Client: My target is GrpE, a nucleotide exchange factor from Archaea. What is its binding site like?

Consultant: It runs mostly along a long helical face, where leucines, valines and aromatic residues lie among charged side chains.

Client: The target sequence is: METAQKEFERWRQRERRLIEALDQVEDERRRLDEELGRVEQQVVYYDHLARDMKKELGRPGLSNLLSSLRKS

My starting minibinder, 87 residues long, is: SDEDDEGTPAGIEARLRARLRASLAEKRLLEVRIRRLSRIFGSFIDLIGEAGRSAPPGDRAEIARIYREAEAIADELARLEARVKAV

In silico complex, binder last:
Amino acid sequence: METAQKEFERWRQRERRLIEALDQVEDERRRLDEELGRVEQQVVYYDHLARDMKKELGRPGLSNLLSSLRKS
Amino acid sequence: SDEDDEGTPAGIEARLRARLRASLAEKRLLEVRIRRLSRIFGSFIDLIGEAGRSAPPGDRAEIARIYREAEAIADELARLEARVKAV
Repeated sequence: METAQKEFERWRQRERRLIEALDQVEDERRRLDEELGRVEQQVVYYDHLARDMKKELGRPGLSNLLSSLRKS
Repeated sequence: SDEDDEGTPAGIEARLRARLRASLAEKRLLEVRIRRLSRIFGSFIDLIGEAGRSAPPGDRAEIARIYREAEAIADELARLEARVKAV
């Protein structure tokens, strides 16, 4: 005899496992999104630098451009 | 209307399906962003390598430093792409 309550409890156990798996995936996605946002800022910076360096490649202006990158 | 979807198996499945669909859409967006950034950054790394080969000696140390930083960023993008695929 399978009672409705026993069937419901098996359903709840499957549901809980699926919810937990989805929570884990969503958490990793959020963490990846945050990390990617930080990396994206760096990529955007270097993309602009690359455009400027392409204009100066093989010219005296390259040294001036590189000097402007000396950090704080 | 009287929709009994809170605790029923069908209602629970619909909510889980919606969460899965949203999660997959977000994953696809991350993949697109990473591929775009990787293309942009590959071009930059190529440029820095060329600059390092042709630069005056006074500039080579700074270009080498920039190249190492760029390699670290490219490695981070590759690692992030692998993690997104694993999700």

How are its mutants judged?

Consultant: All structures and outcomes here are computed, and none is measured. Each mutant is compared with the parent, meaning the best design so far.

Client: What does L20V do, in the binder's first helix?

Consultant: Predicted binding is essentially unchanged, so the parent stays. Valine is shorter than leucine but still meets target L22, which may be enough to preserve this hydrophobic contact.

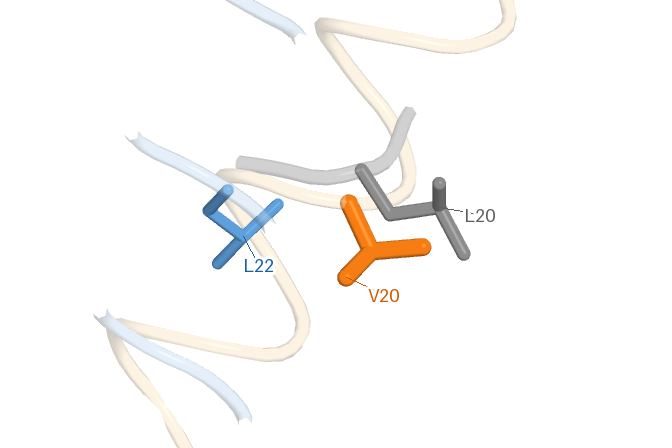
L20V beside target L22, with the old side chain gray, the new one orange and the target blue. The close-ups each come from a single predicted structure, whose polar contacts are dashed; a bond that most other predictions lack is treated as absent in the text.

Client: What about L30V+I73H, one change in each helix?

Consultant: The calculation disfavors it, and it is dropped. In the parent, L30 rests against target D33, and I73 against target Q42 and Y46. The mutant cannot be placed reliably on the target, so its contacts offer no explanation, and neither change can be singled out.

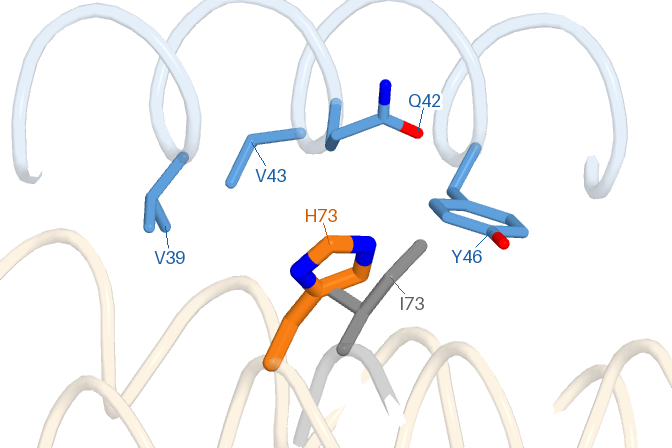
I73H with target V39, Q42, V43 and Y46.

Client: And P9D+L16I, early in the first helix?

Consultant: The pair is predicted to be tolerated, without gain, and is not kept. Aspartate touches target W11 as proline does. Isoleucine retains target I19 but loses L18 and L22, suggesting that leucine's wider reach is dispensable.

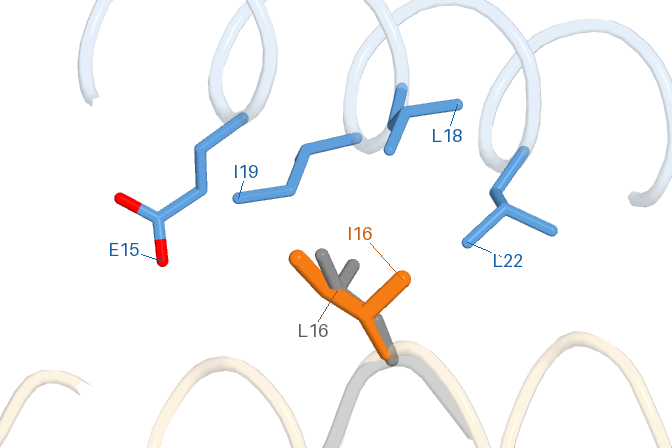
L16I with target E15, L18, I19 and L22.

Client: How does F44T fare, farther along that helix?

Consultant: It is predicted to bind far more tightly and becomes the parent. Phenylalanine lies against target Y46, L49 and A50, whereas threonine keeps Y46 and hydrogen-bonds to target D47. Binder I48 and E69 gain packing against target A50 and Y46 respectively, though binder L37 and I40 each lose some. A small hydroxyl-bearing residue probably suits the nearby carboxylate and lets the helices settle together.

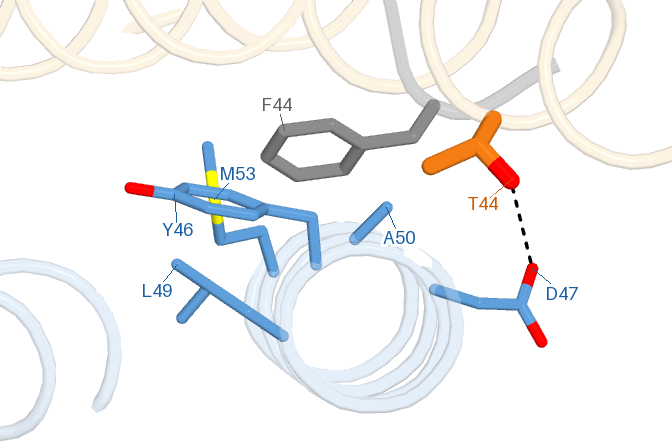
F44T with target Y46, D47, L49, A50 and M53.

Client: What happens with F41Y+R83H?

Consultant: The calculation has no real preference, so the parent stands. Tyrosine keeps phenylalanine's contacts with target V43 and Y46. Late in the second helix, histidine stays against target L32 but trades arginine's salt bridges to E28 and E35 for hydrogen bonds to E28 and R31, perhaps an even exchange.

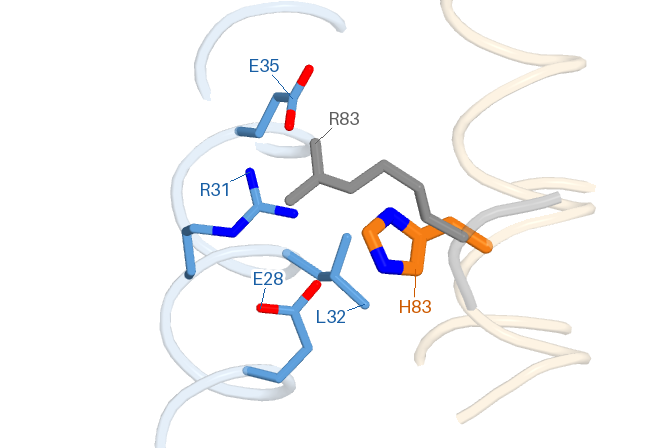
R83H with target E28, R31, L32 and E35.

Client: And R33K, midway along the first helix?

Consultant: It is expected to bind about as well and is not adopted. Lysine retains target L36 and the salt bridge to target E40. The bridge to target D33 goes, as does that between binder E26 and target R29, so neither seems essential.

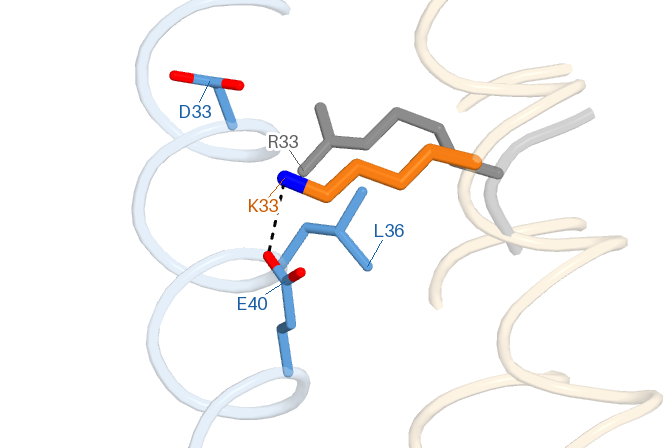
R33K with target D33, L36 and E40.

Client: What of D59L+R83M, at opposite ends of the second helix?

Consultant: Predicted binding stays level, and the parent remains. Leucine gives up aspartate's hydrogen bond to target S63 but touches L62 as well as S63 and L66. Methionine holds target L32 without arginine's salt bridges. Added nonpolar contact may offset the polar losses, or those bonds may contribute little.

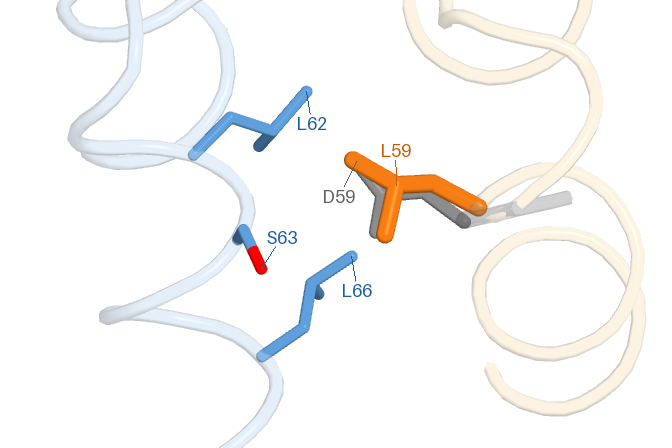
D59L with target L62, S63 and L66.

Client: How about F41I+A51I, in the first helix?

Consultant: This mutant is expected to be a stronger binder, and both changes carry forward. A51 only grazes target M53 and L57, while isoleucine settles against M53 and K54. I41 keeps target V43 and releases Y46, and binder L37 and I40 gain contacts nearby. Filling space at 51 and trimming bulk at 41 could both help, but their effects cannot be separated.

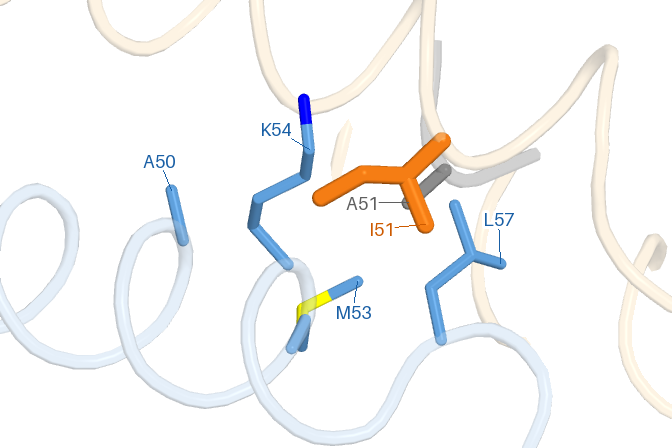
A51I with target A50, M53, K54 and L57.

Client: What does I48E+I73W do?

Consultant: Predicted binding is reduced, so the parent is retained. Glutamate loses isoleucine's contact with target A50 and finds no stable partner. Tryptophan adds target V39 to Q42 and Y46, but binder E76 loses V39 and binder I63 loses target M53. Charge at a nonpolar spot, crowding by the large ring, or both could be responsible.

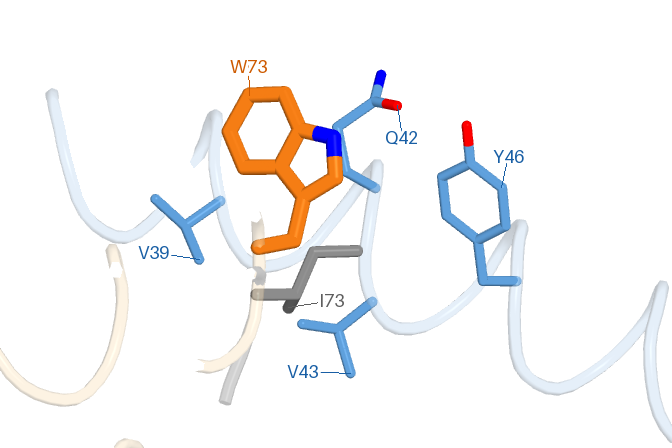
I73W with target V39, Q42, V43 and Y46.

Client: And E26D+R83Y?

Consultant: It is predicted to be tolerated but no better, and is set aside. The shorter aspartate lets go of target R29, which binder K27 now touches. Tyrosine keeps target L32 and replaces the salt bridges with a hydrogen bond to target E28. Contact with L32 is common to every residue tried at 83 and may matter more than charge.

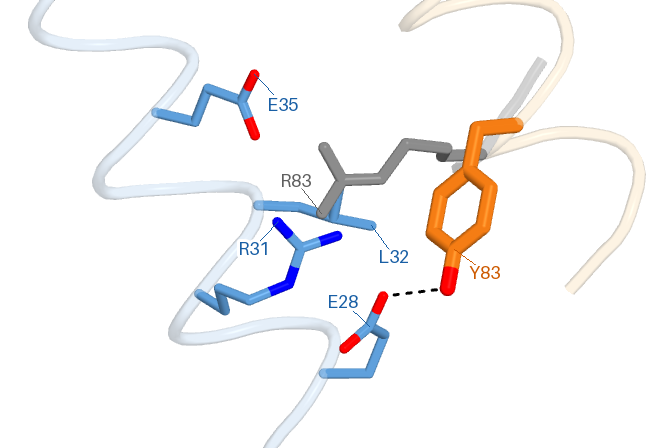
R83Y with target E28, R31, L32 and E35.

Client: What comes of K27I+V84A?

Consultant: It is favored by the calculation and becomes the parent. K27 has no consistent partner in the previous parent, whereas isoleucine lies against target R29, plausibly using arginine's hydrocarbon stem while removing a like charge. In the second helix, alanine only brushes target L32, which valine contacts directly. Contacts also shift along the first helix, where the backbone of P9 gains a hydrogen bond to target W11. Neither change can take sole credit.

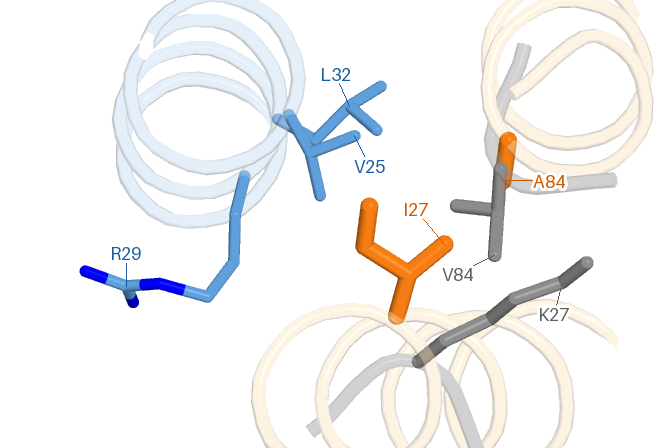
K27I+V84A with target V25, R29 and L32.

Client: How does E13W+L30W compare, both in the first helix?

Consultant: It is predicted to bind more weakly and is discarded. W13 exchanges a salt bridge with target R14 for contact with target W11 and L18. W30 adds target L36 to L32 and D33. Elsewhere, some contacts return while others vanish, including the backbone bond to target W11. The bulky rings may shift the helix, or the lost charge pair may matter.

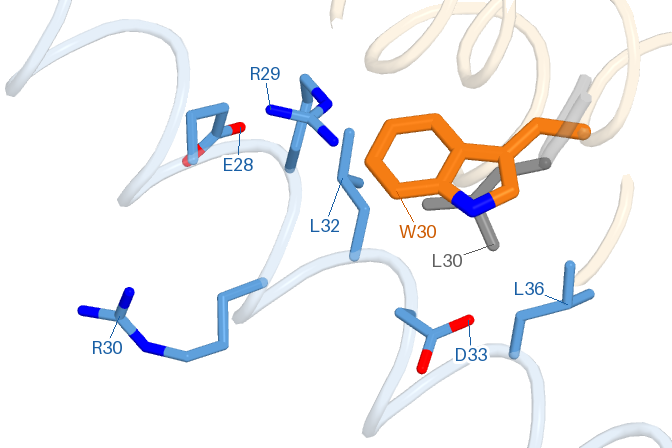
L30W with target R29, L32, D33 and L36 among its neighbors.

Client: What about I73V+E76N, in the second helix?

Consultant: Predicted binding is about the same, leaving the parent in place. Valine preserves isoleucine's contacts with target Q42 and Y46, so a smaller branched residue appears sufficient. Asparagine largely withdraws from target V39, which glutamate touches.

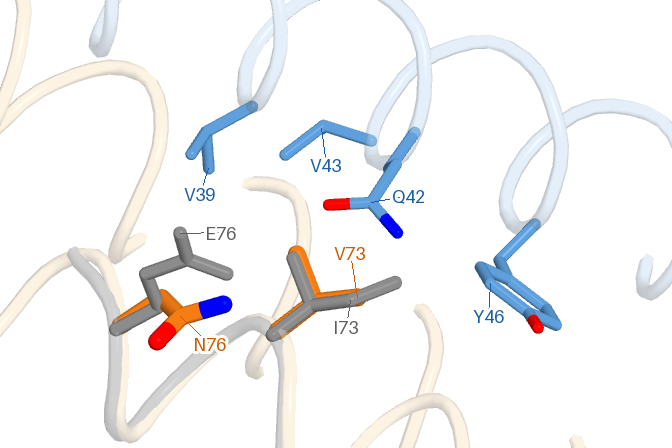
I73V+E76N with target V39, Q42, V43 and Y46.

Client: And L20E?

Consultant: The calculation treats it as neutral, and it is not kept. Leucine sits against target L22 and V25, while glutamate scarcely reaches L22. Binder P9 also loses its backbone bond to target W11. The contacts do not explain why these losses go unpenalized.

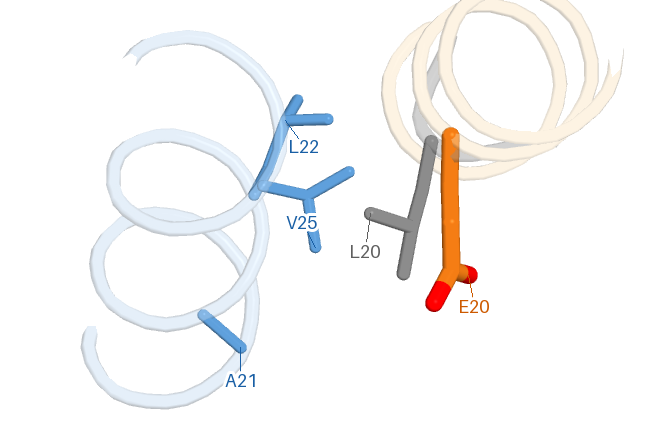
L20E with target A21, L22 and V25.

Client: What does E76N do alone?

Consultant: It is expected to be neither a stronger nor a weaker binder, so the parent stays. Contact with target V39 again fades, suggesting that binder E76 contributes little there.

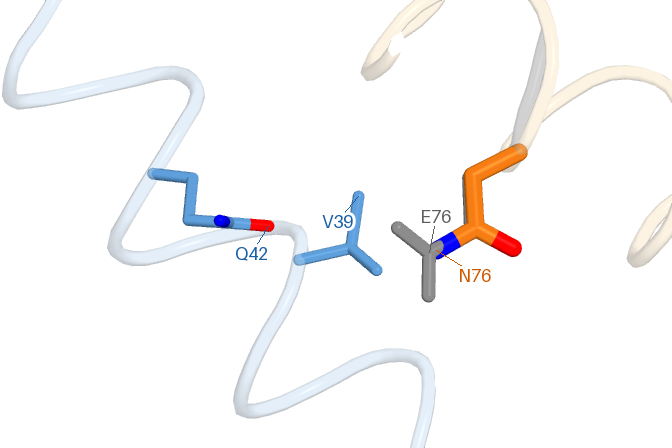
E76N with target V39 and Q42.

Client: How about S23N, in the first helix?

Consultant: Predicted binding is effectively unchanged, and serine is retained. Serine hardly reaches the target, whereas asparagine hydrogen-bonds to target E26 and R29. Those bonds may merely replace ones these polar groups would make with water.

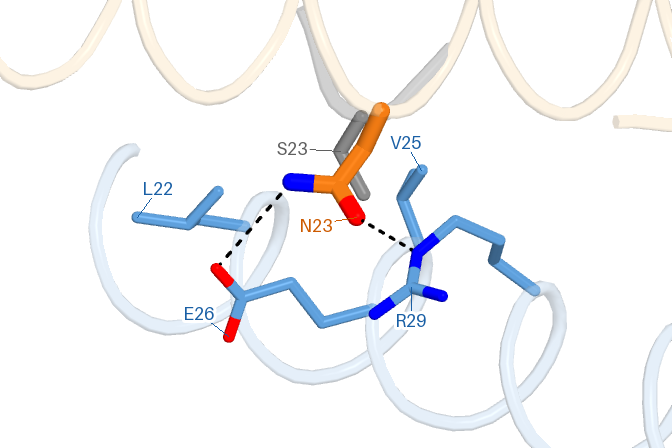
S23N with target L22, V25, E26 and R29.

Client: And P9D+R17L?

Consultant: This pair is predicted to be tolerated, with no advantage, and is not carried forward. Aspartate stays against target W11 without the backbone hydrogen bond, and leucine meets target L18 as arginine does. Neither that bond nor the charge at 17 appears necessary.

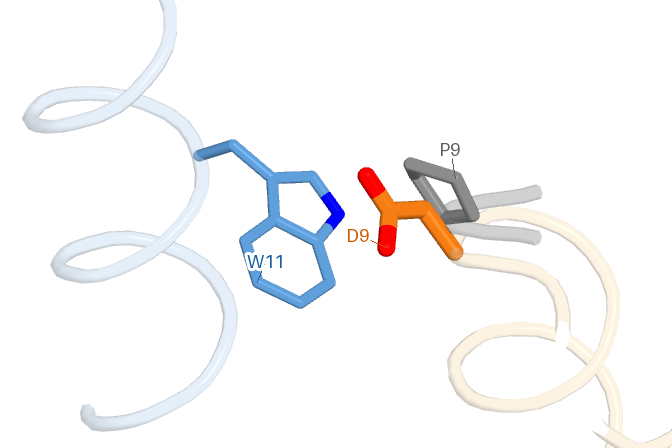
P9D with target W11.

Client: Which design comes out best overall?

Consultant: The one carrying K27I+F41I+F44T+A51I+V84A, which is predicted to bind far more tightly than the start, with a confidently modelled interface. Its sequence is: SDEDDEGTPAGIEARLRARLRASLAEIRLLEVRIRRLSRIIGSTIDLIGEIGRSAPPGDRAEIARIYREAEAIADELARLEARAKAV

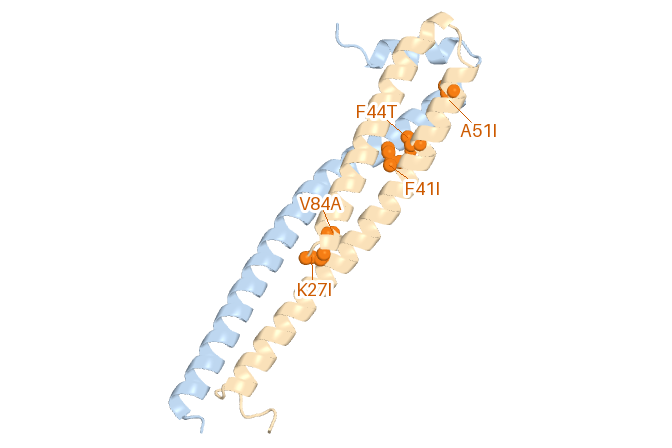
The final complex, with the target pale blue, the binder pale orange and the side chains that differ from the start as orange spheres.

Client: So what does this target want from a binder?

Consultant: The predictions favor a long strip of aliphatic side chains across both helices. Binder L30, I34, L37, I41, I73, L77 and L80 cover the target from L32 to Y46, while binder L47, I48, I51, I63 and I66 gather around target L49, A50 and M53. Many of these are never varied, so their importance is inferred from contacts.

The clearest preference is at binder 44, for threonine, small and able to hydrogen-bond to target D47, over phenylalanine. Isoleucines at 41 and 51 are favored as a pair, as is isoleucine at 27 with alanine at 84. Binder positions 9, 20, 76 and 83 look permissive, and extra hydrogen bonds at 23 bring no predicted gain.

The calculation disfavors the mutants with glutamate at 48, histidine or tryptophan at 73, valine or tryptophan at 30, and tryptophan at 13, though all come from paired changes. On that evidence, the predictions favor keeping 48 hydrophobic, 73 compact and branched, 30 as leucine, and 13 as a glutamate facing target R14.